# Tuning a nanobody against an NTP pyrophosphohydrolase

The target, an NTP pyrophosphohydrolase from Micrococcales (possibly a single domain): MVPGRISVTPRALERVARGVAADHLGVGSSRVSVRLADSNGSLSVSVTSPLRAAPLGSTADAPGLVTRSEQARAGIARDITALSGSQVGSVALRITGVDIVEPRRVV

The starting binder, a nanobody of 113 residues: QVQLQESGGGLVQAGGSLRLSCAASGNIESMSPQGWYRQAPGKEREFVAAIFRYGTPVYADSVKGRFTISRDNAKNTVYLQMNSLKPEDTAVYYCASGALQYWGQGTQVTVSS

Predicted structure:
Amino acid sequence: MVPGRISVTPRALERVARGVAADHLGVGSSRVSVRLADSNGSLSVSVTSPLRAAPLGSTADAPGLVTRSEQARAGIARDITALSGSQVGSVALRITGVDIVEPRRVV
Amino acid sequence: QVQLQESGGGLVQAGGSLRLSCAASGNIESMSPQGWYRQAPGKEREFVAAIFRYGTPVYADSVKGRFTISRDNAKNTVYLQMNSLKPEDTAVYYCASGALQYWGQGTQVTVSS
């Protein structure tokens, strides 16, 4: 059973949004800044954060930064709505830098 | 399909403690975030706590400092440790995962004065 409405305080909503963004962007939440605003009954979310990514050209399965950013925005909107019940009208994502993660591990 | 089962609810006196468990049939870490929600009769279901992929917790203001969410990935289980319980904490507590697509059946917590 999925509830129709969920109540979340503004401070909890901000913390949820930061955690969701950090999760999708692959970084620690302390590195994520989130602003929330009410716009015509929907939530407007602005995210400023680094992005964790593989080195350019490292694997054929790694999405490009544009695709990764689009996936992150969509996932952030979906998860904020899911966790809080608030309808998200937009997510603006400002990537401040890229944390490169080597795809191969040294044993 | 993921199944979630809550346990650990019950009747407790104010000031007491309970630990809720939410066991998942699938890999719980891959279904981040996980959360706890509660619903008192005649009220909306409200957010209580969530835990994200890297283990960062988030709490509603009404429970911060009293409740602790944690996750044991080896046991596919999320916990809610509830301390210093108050009568206003009385509710059915639900766990949820996978962007709230999966919900447990709920477990009743009743705090008497």

The site combines a helical face of the target, including R11, R15, V16, G19, D23, A82 and L83, with a loop near its N terminus. Initially, the binder's CDR2 lies across the helices while framework residues hold the loop. Numbering is sequential along each chain and follows no antibody scheme.

All structures and binding effects here are computed, and none has been measured. Each candidate carries substitutions in the binder and is compared with the parent, the best design so far.

## The CDRs over the helical face

Q34M, in CDR1, is predicted to leave binding about the same. Glutamine has no lasting contact with the target, and methionine only grazes target L83, apparently too little to matter. The parent keeps Q34.

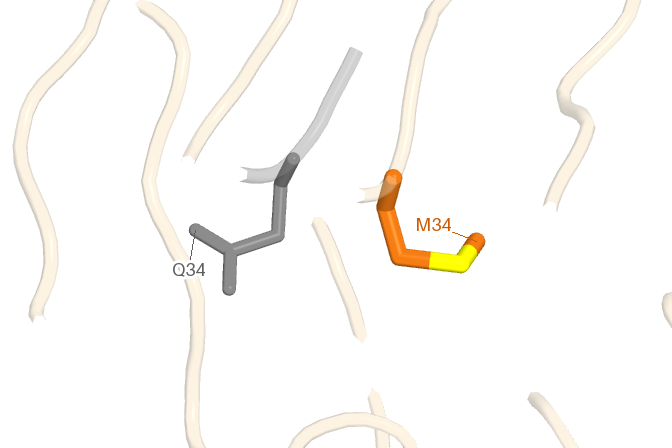
Q34M, with no target residue near enough to draw; close-ups show old side chains in gray, new ones in orange and target residues in blue. Here and below, any dashes link polar atoms that lie close in one sampled model; the description keeps to bonds found in a majority of the models.

P33R/F52W/L100K is disfavored by the calculation. In the parent, these positions, one from each CDR, all touch target L83, and F52 also covers target V16, G19 and V20. Two new charges and a larger ring may suit this nonpolar patch poorly, but no reliable pose emerges to show which is responsible.

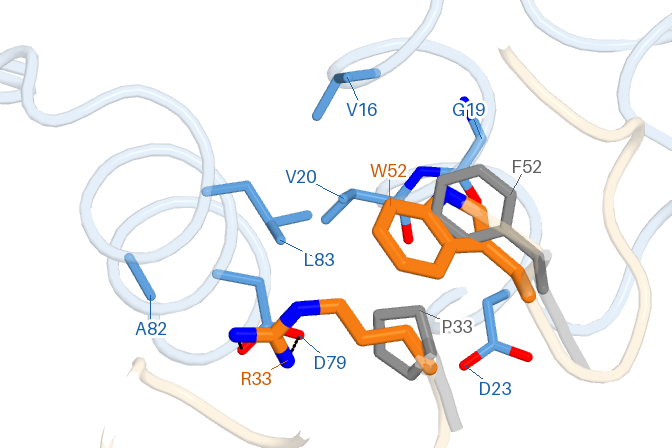
F52W and P33R, with target V16, G19, V20, D23 and L83.

For F52Y/Y54F/A99S, the predicted effect is negative. It adds hydroxyls at positions 52 and 99 and removes the one from Y54, a CDR2 residue that rests on target G26 and hydrogen-bonds to target R52. The modelled placement is uncertain, so the cause remains open.

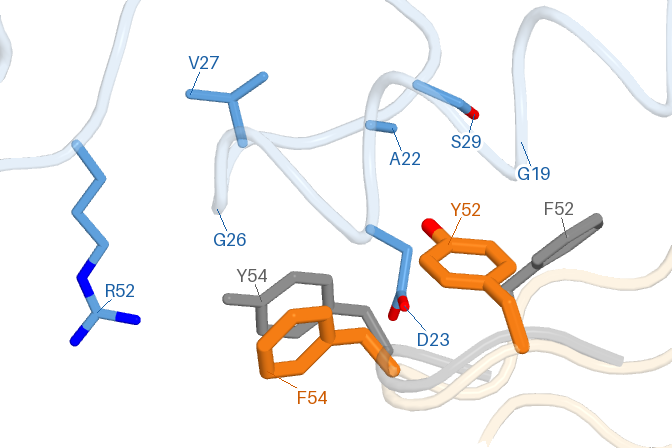
F52Y and Y54F laid onto the parent's pose, with target G19, D23, G26 and R52.

P33I/A99H/L100K is predicted to be harmless, though no help. I33 retains contact with target L83 and reaches target D79, while H99 only brushes target R78 and A82. K100 gives up leucine's packing against target A82 and L83. Gains and losses may cancel, and the parent stays.

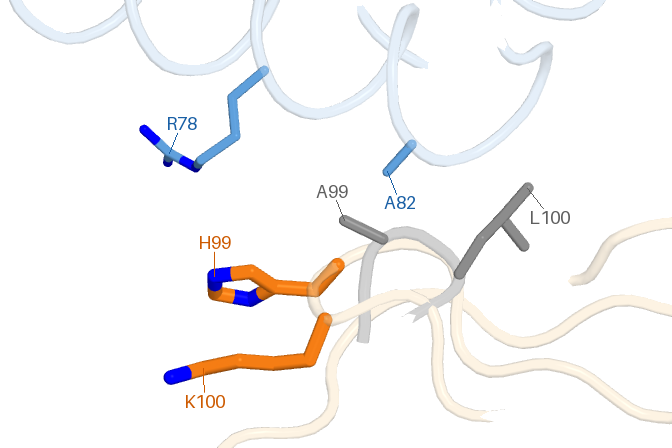
L100K and A99H, with the parent laid onto the new pose beside target R78 and A82.

F52W/Y59W/A99T is predicted to bind more weakly, and its pose is unreliable. Y59 and A99 make only glancing contacts in the parent, whereas F52 lies firmly against the helices. That makes tryptophan at 52 a suspect, although this combination cannot isolate it.

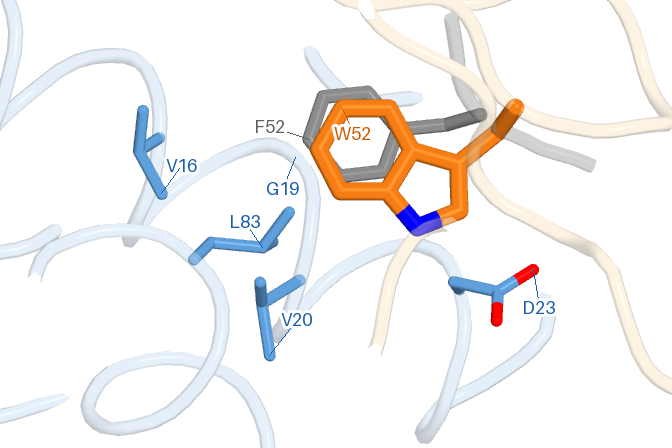
F52W, with target V16, G19, V20, D23 and L83.

F52D alone is also expected to hurt. The calculation cannot place this candidate with confidence. Aspartate would put a negative charge beside the target's nonpolar V16, V20 and L83 and near its acidic D23, a plausible mismatch.

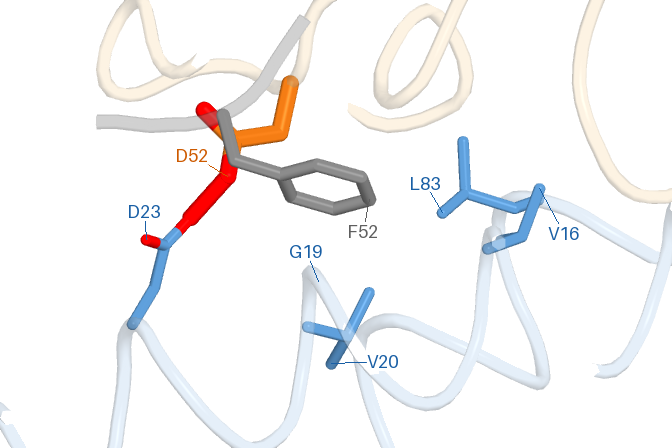
F52D, with target V16, G19, V20, D23 and L83.

## Along CDR2

Y59E is predicted to bind more tightly and becomes the parent. Tyrosine skims target A12 and R15, and glutamate skims only R15. An acid may complement this arginine-rich end of the helix, but no salt bridge from E59 appears, and the contacts do not explain the gain.

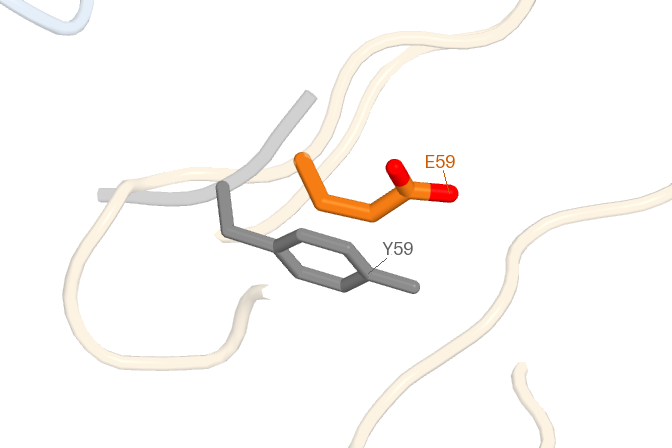
Y59E, with no target residue near enough to draw.

G55R makes little predicted difference and is not kept. Neither residue engages the target steadily, so the added charge finds no lasting partner. Elsewhere, binder E44 loses packing against target R5, and binder R45 loses a backbone hydrogen bond to it.

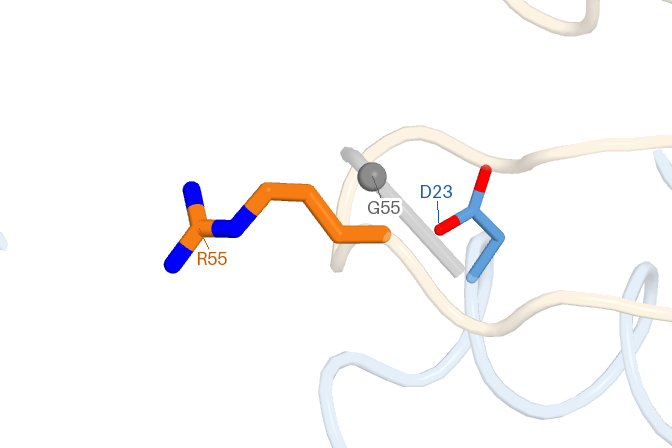
G55R, with target D23.

F52L is strongly favored by the calculation and becomes the parent. Phenylalanine touches target V16, G19, V20, D23 and L83; leucine keeps only G19, V20 and D23. Meanwhile, binder R53 gains a salt bridge to target D79, and binder P33 and E44 gain packing against target A82 and S7, respectively. Binder F47 loses its backbone bond to target S7, and binder L100 leaves target A82.

A smaller nonpolar side chain probably lets the surrounding loops settle better against the helices. A residue can touch less of the target while the interface as a whole improves.

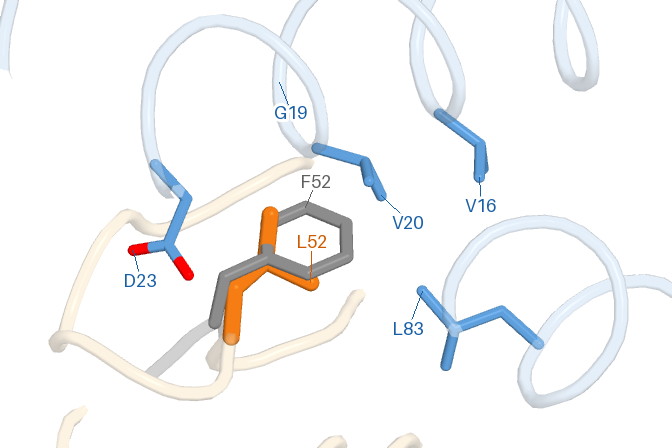
F52L, with target V16, G19, V20, D23 and L83.

T56W is predicted to be harmful. Threonine hydrogen-bonds to target D23 through both its backbone and its side chain, whereas tryptophan merely rests against it. Binder G55 also loses its backbone bond to D23, and binder R45 and D61 lose contacts farther away. The small hydroxyl-bearing residue seems to help CDR2 cradle the carboxylate, so T56 stays.

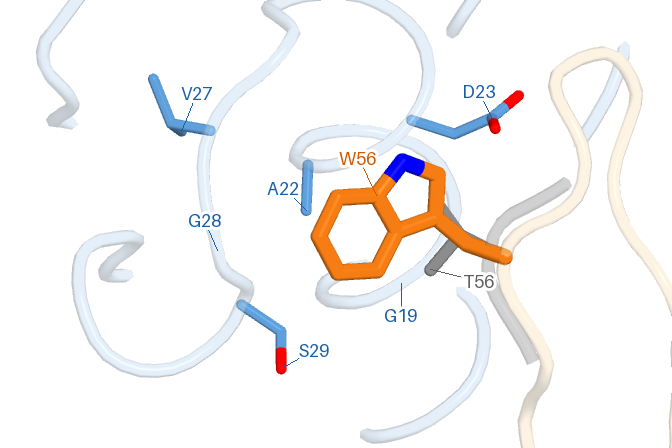
T56W, with target G19, A22, D23 and S29.

## The CDR2 core and its flanking loops

E29D leaves predicted binding essentially unchanged. This CDR1 position stays clear of the target with either acid. Binder R45 loses a backbone bond to target R5 at no evident cost, and the parent keeps E29.

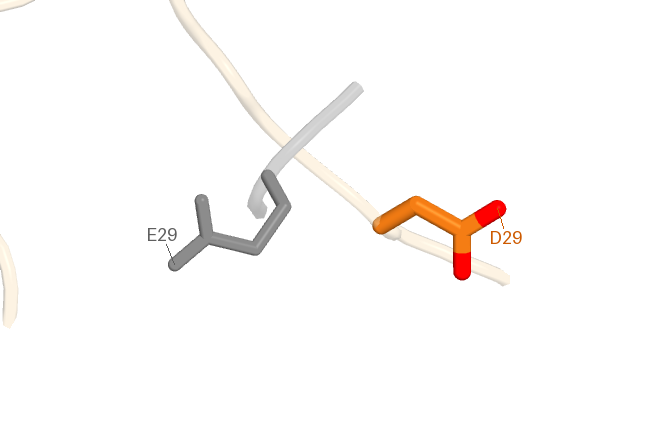
E29D, with no target residue near enough to draw.

S32A/L52A/A99G is expected to help, and all three substitutions pass into the parent. Position 32 stays off the target, A52 retains only the contact with target D23, and G99 sits more lightly on target A82. Binder T56 now reaches target G19, while binder D61 loses packing against target R11. Further shrinking at 52 may let CDR2 approach more closely, but no single substitution can take the credit.

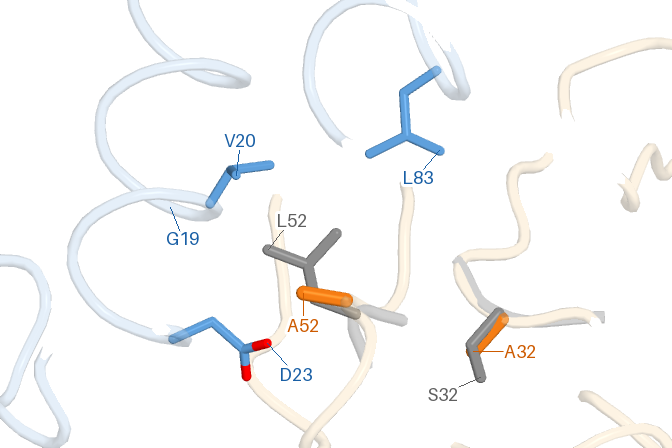
L52A and S32A, with target G19, V20, D23 and L83.

The predicted effect of L100I, in CDR3, is neutral. Both isomers lie against target I6. Isoleucine adds a backbone hydrogen bond to target A82, while binder P33 loses contact with target D79. The trade appears even, and L100 remains.

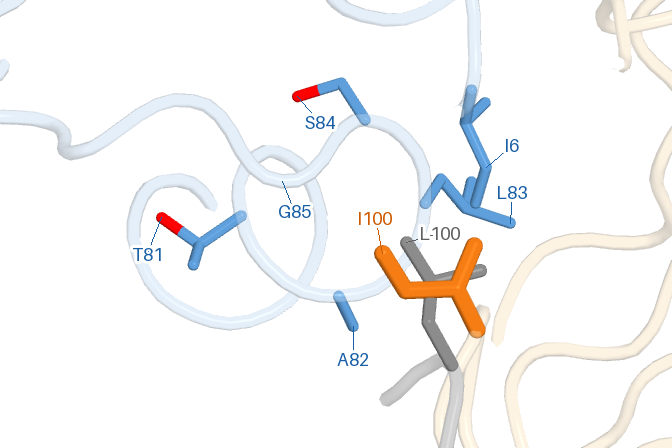
L100I, with target I6, A82, L83 and S84.

A50W is predicted to bind much more weakly. Alanine, at the base of CDR2, touches target L83, and tryptophan extends this to target V16 and V20. Those added contacts do not explain the loss; the likeliest reading is that a large ring crowds a tight space.

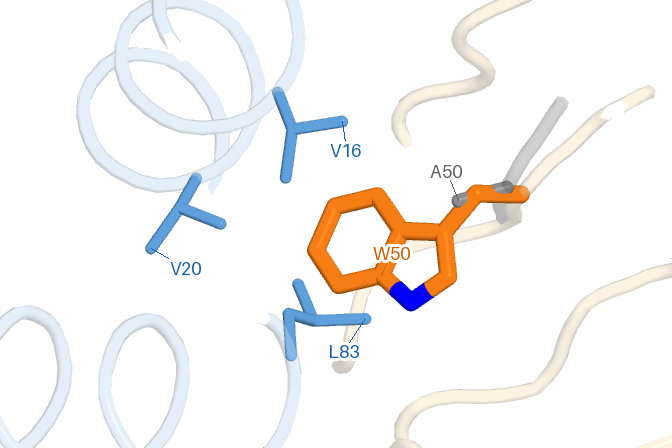
A50W, with target V16, V20 and L83.

## The charged patches and the CDR3 edge

A52N/R53F/T56P is strongly disfavored by the calculation, with no trustworthy pose. All three parent residues engage target D23. Phenylalanine cannot replace R53's salt bridge to target D79, and proline has neither threonine's hydroxyl nor its backbone NH. Disrupting this polar network is a likely cause, though the individual effects are unresolved.

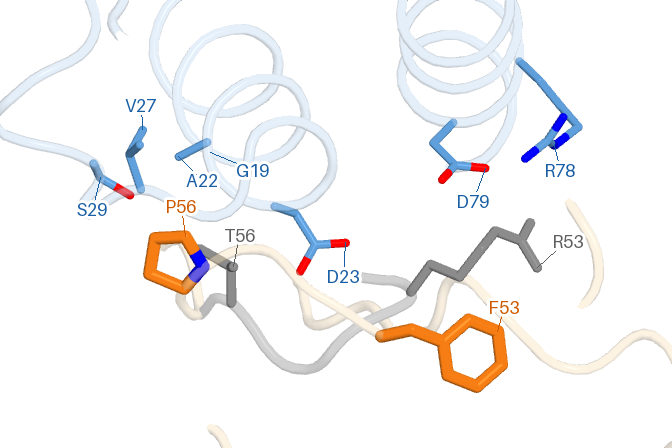
T56P and R53F laid onto the parent's pose, with target D23, R78 and D79.

A52R is expected to hurt considerably. In place of alanine's simple packing, arginine forms a salt bridge with target D23 and touches target G19. However, binder R53 loses both its backbone bond to D23 and its bridge to target D79, and binder P33 also leaves D79. The long side chain seems to gain its charge pair by dislodging its neighbors.

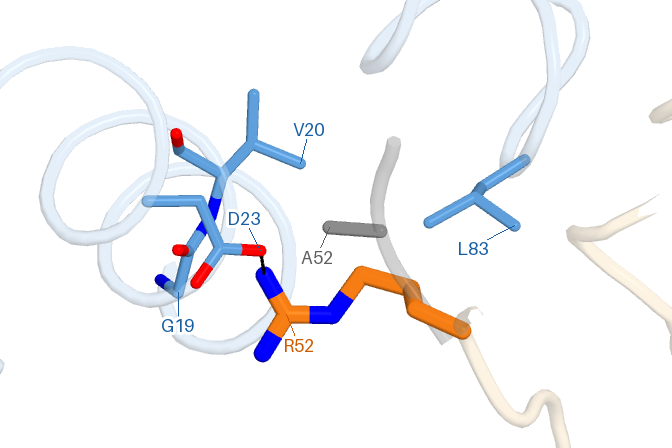
A52R, with target G19, V20, D23 and L83.

Restoring tyrosine with E59Y is predicted to be harmless. Either residue only grazes target R15, and an unfavorable approach between binder K64 and that arginine disappears. E59 is retained, but its earlier advantage seems to depend on the rest of the design.

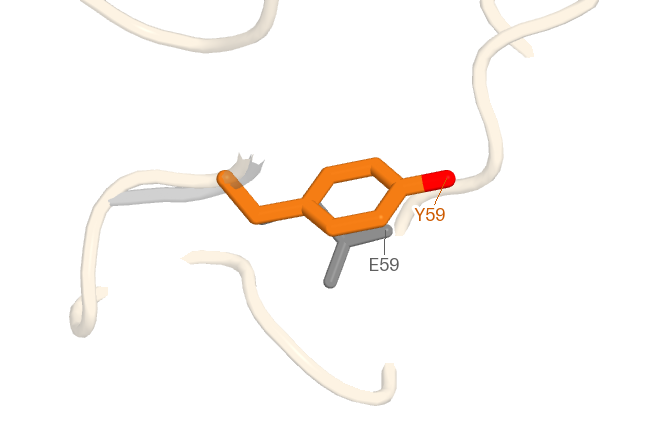
E59Y, with no target residue near enough to draw.

For A52K, the predicted effect is strongly negative. Lysine keeps alanine's contact with target D23 and forms salt bridges to it and to target D79, but the binder shifts. Binder D61 gains a bridge to target R18 and binder L100 meets target S84. Against that, binder R45 loses its hold on target P3 and S7, and binder P33 leaves D79. As with arginine, attractive charges apparently cannot compensate for a disturbed fit.

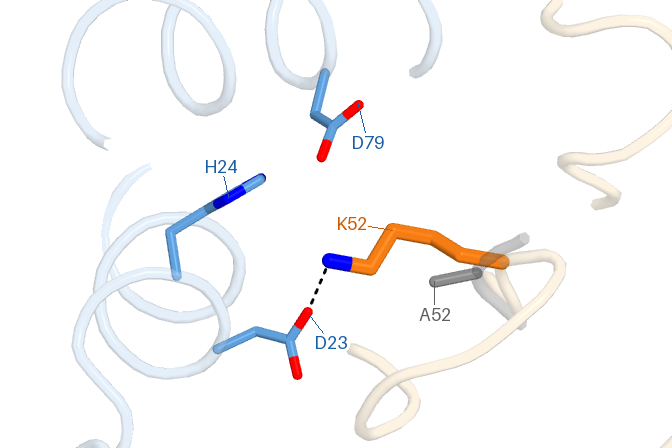
A52K, with the parent laid onto the new pose beside target D23, H24 and D79.

Y54Q/G99L/L100I is predicted to bind more weakly. Q54 preserves tyrosine's contacts with target D23, L99 only brushes target A82, and I100 touches target L83 as well as I6. Elsewhere, binder R53 and D61 gain packing, while binder P33 leaves target A82 and binder R45 leaves target I6. Since L100I alone is neutral, suspicion falls on the other substitutions or their combination, but the contacts give no clear answer.

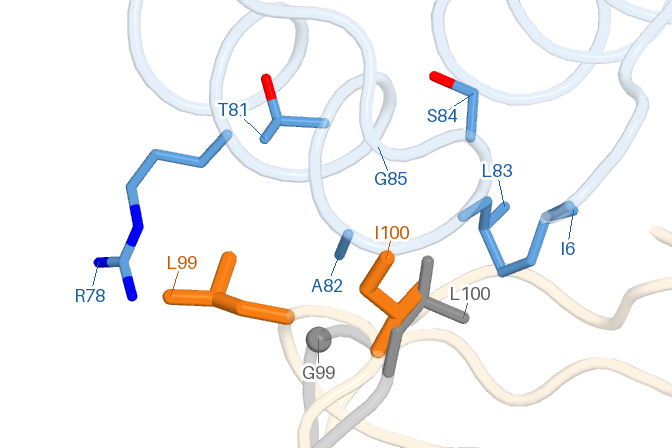
L100I and G99L, with target I6, R78, A82 and L83.

## The interface as a whole

The best design carries S32A/F52A/Y59E/A99G. It is predicted to bind much more tightly than the starting nanobody, with a confidently modelled interface.

Its sequence: QVQLQESGGGLVQAGGSLRLSCAASGNIESMAPQGWYRQAPGKEREFVAAIARYGTPVEADSVKGRFTISRDNAKNTVYLQMNSLKPEDTAVYYCASGGLQYWGQGTQVTVSS

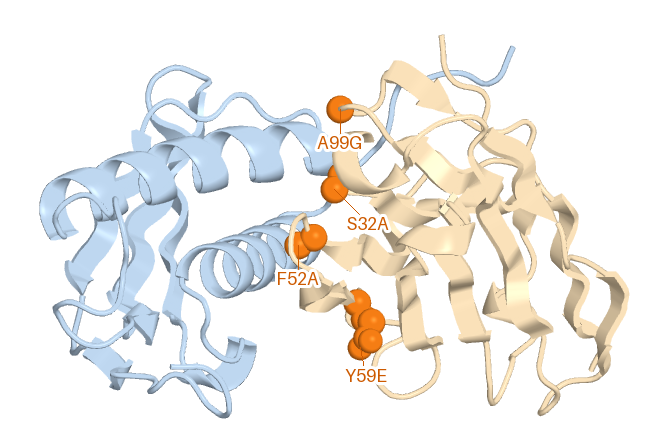
The final complex, with the target in pale blue, the binder in pale orange and side chains that differ from the start as orange spheres.

The predictions favor a compact CDR2 wrapped around target D23. The binder's backbone from R53 to T56 supplies hydrogen bonds, helped by the T56 hydroxyl, while the R53 side chain pairs with target D79. Binder position 52 does best with a small nonpolar residue, leucine or, in the best combination, alanine. Position 50 prefers alanine to tryptophan.

Around this core, the modelled interface uses nonpolar binder residues: P33 and A50 on target L83, F47 and V58 on target V16, and L100 and W103 on target I6. Binder Y37 and R45 hydrogen-bond to the target backbone at L83 and S7. Acidic binder residues meet the target's arginines, E44 pairing with R5 and D61 with R11 and R15. Most of these framework roles rest on contacts alone, untested by substitution.

The calculations argue against bulky rings at binder positions 50, 52 and 56, against either charge at 52, and against sacrificing the hydrogen bonds to target D23. Changes at binder positions 29, 34 and 55 offer little. This target is predicted to reward a close fit that preserves those bonds more than added bulk or extra salt bridges.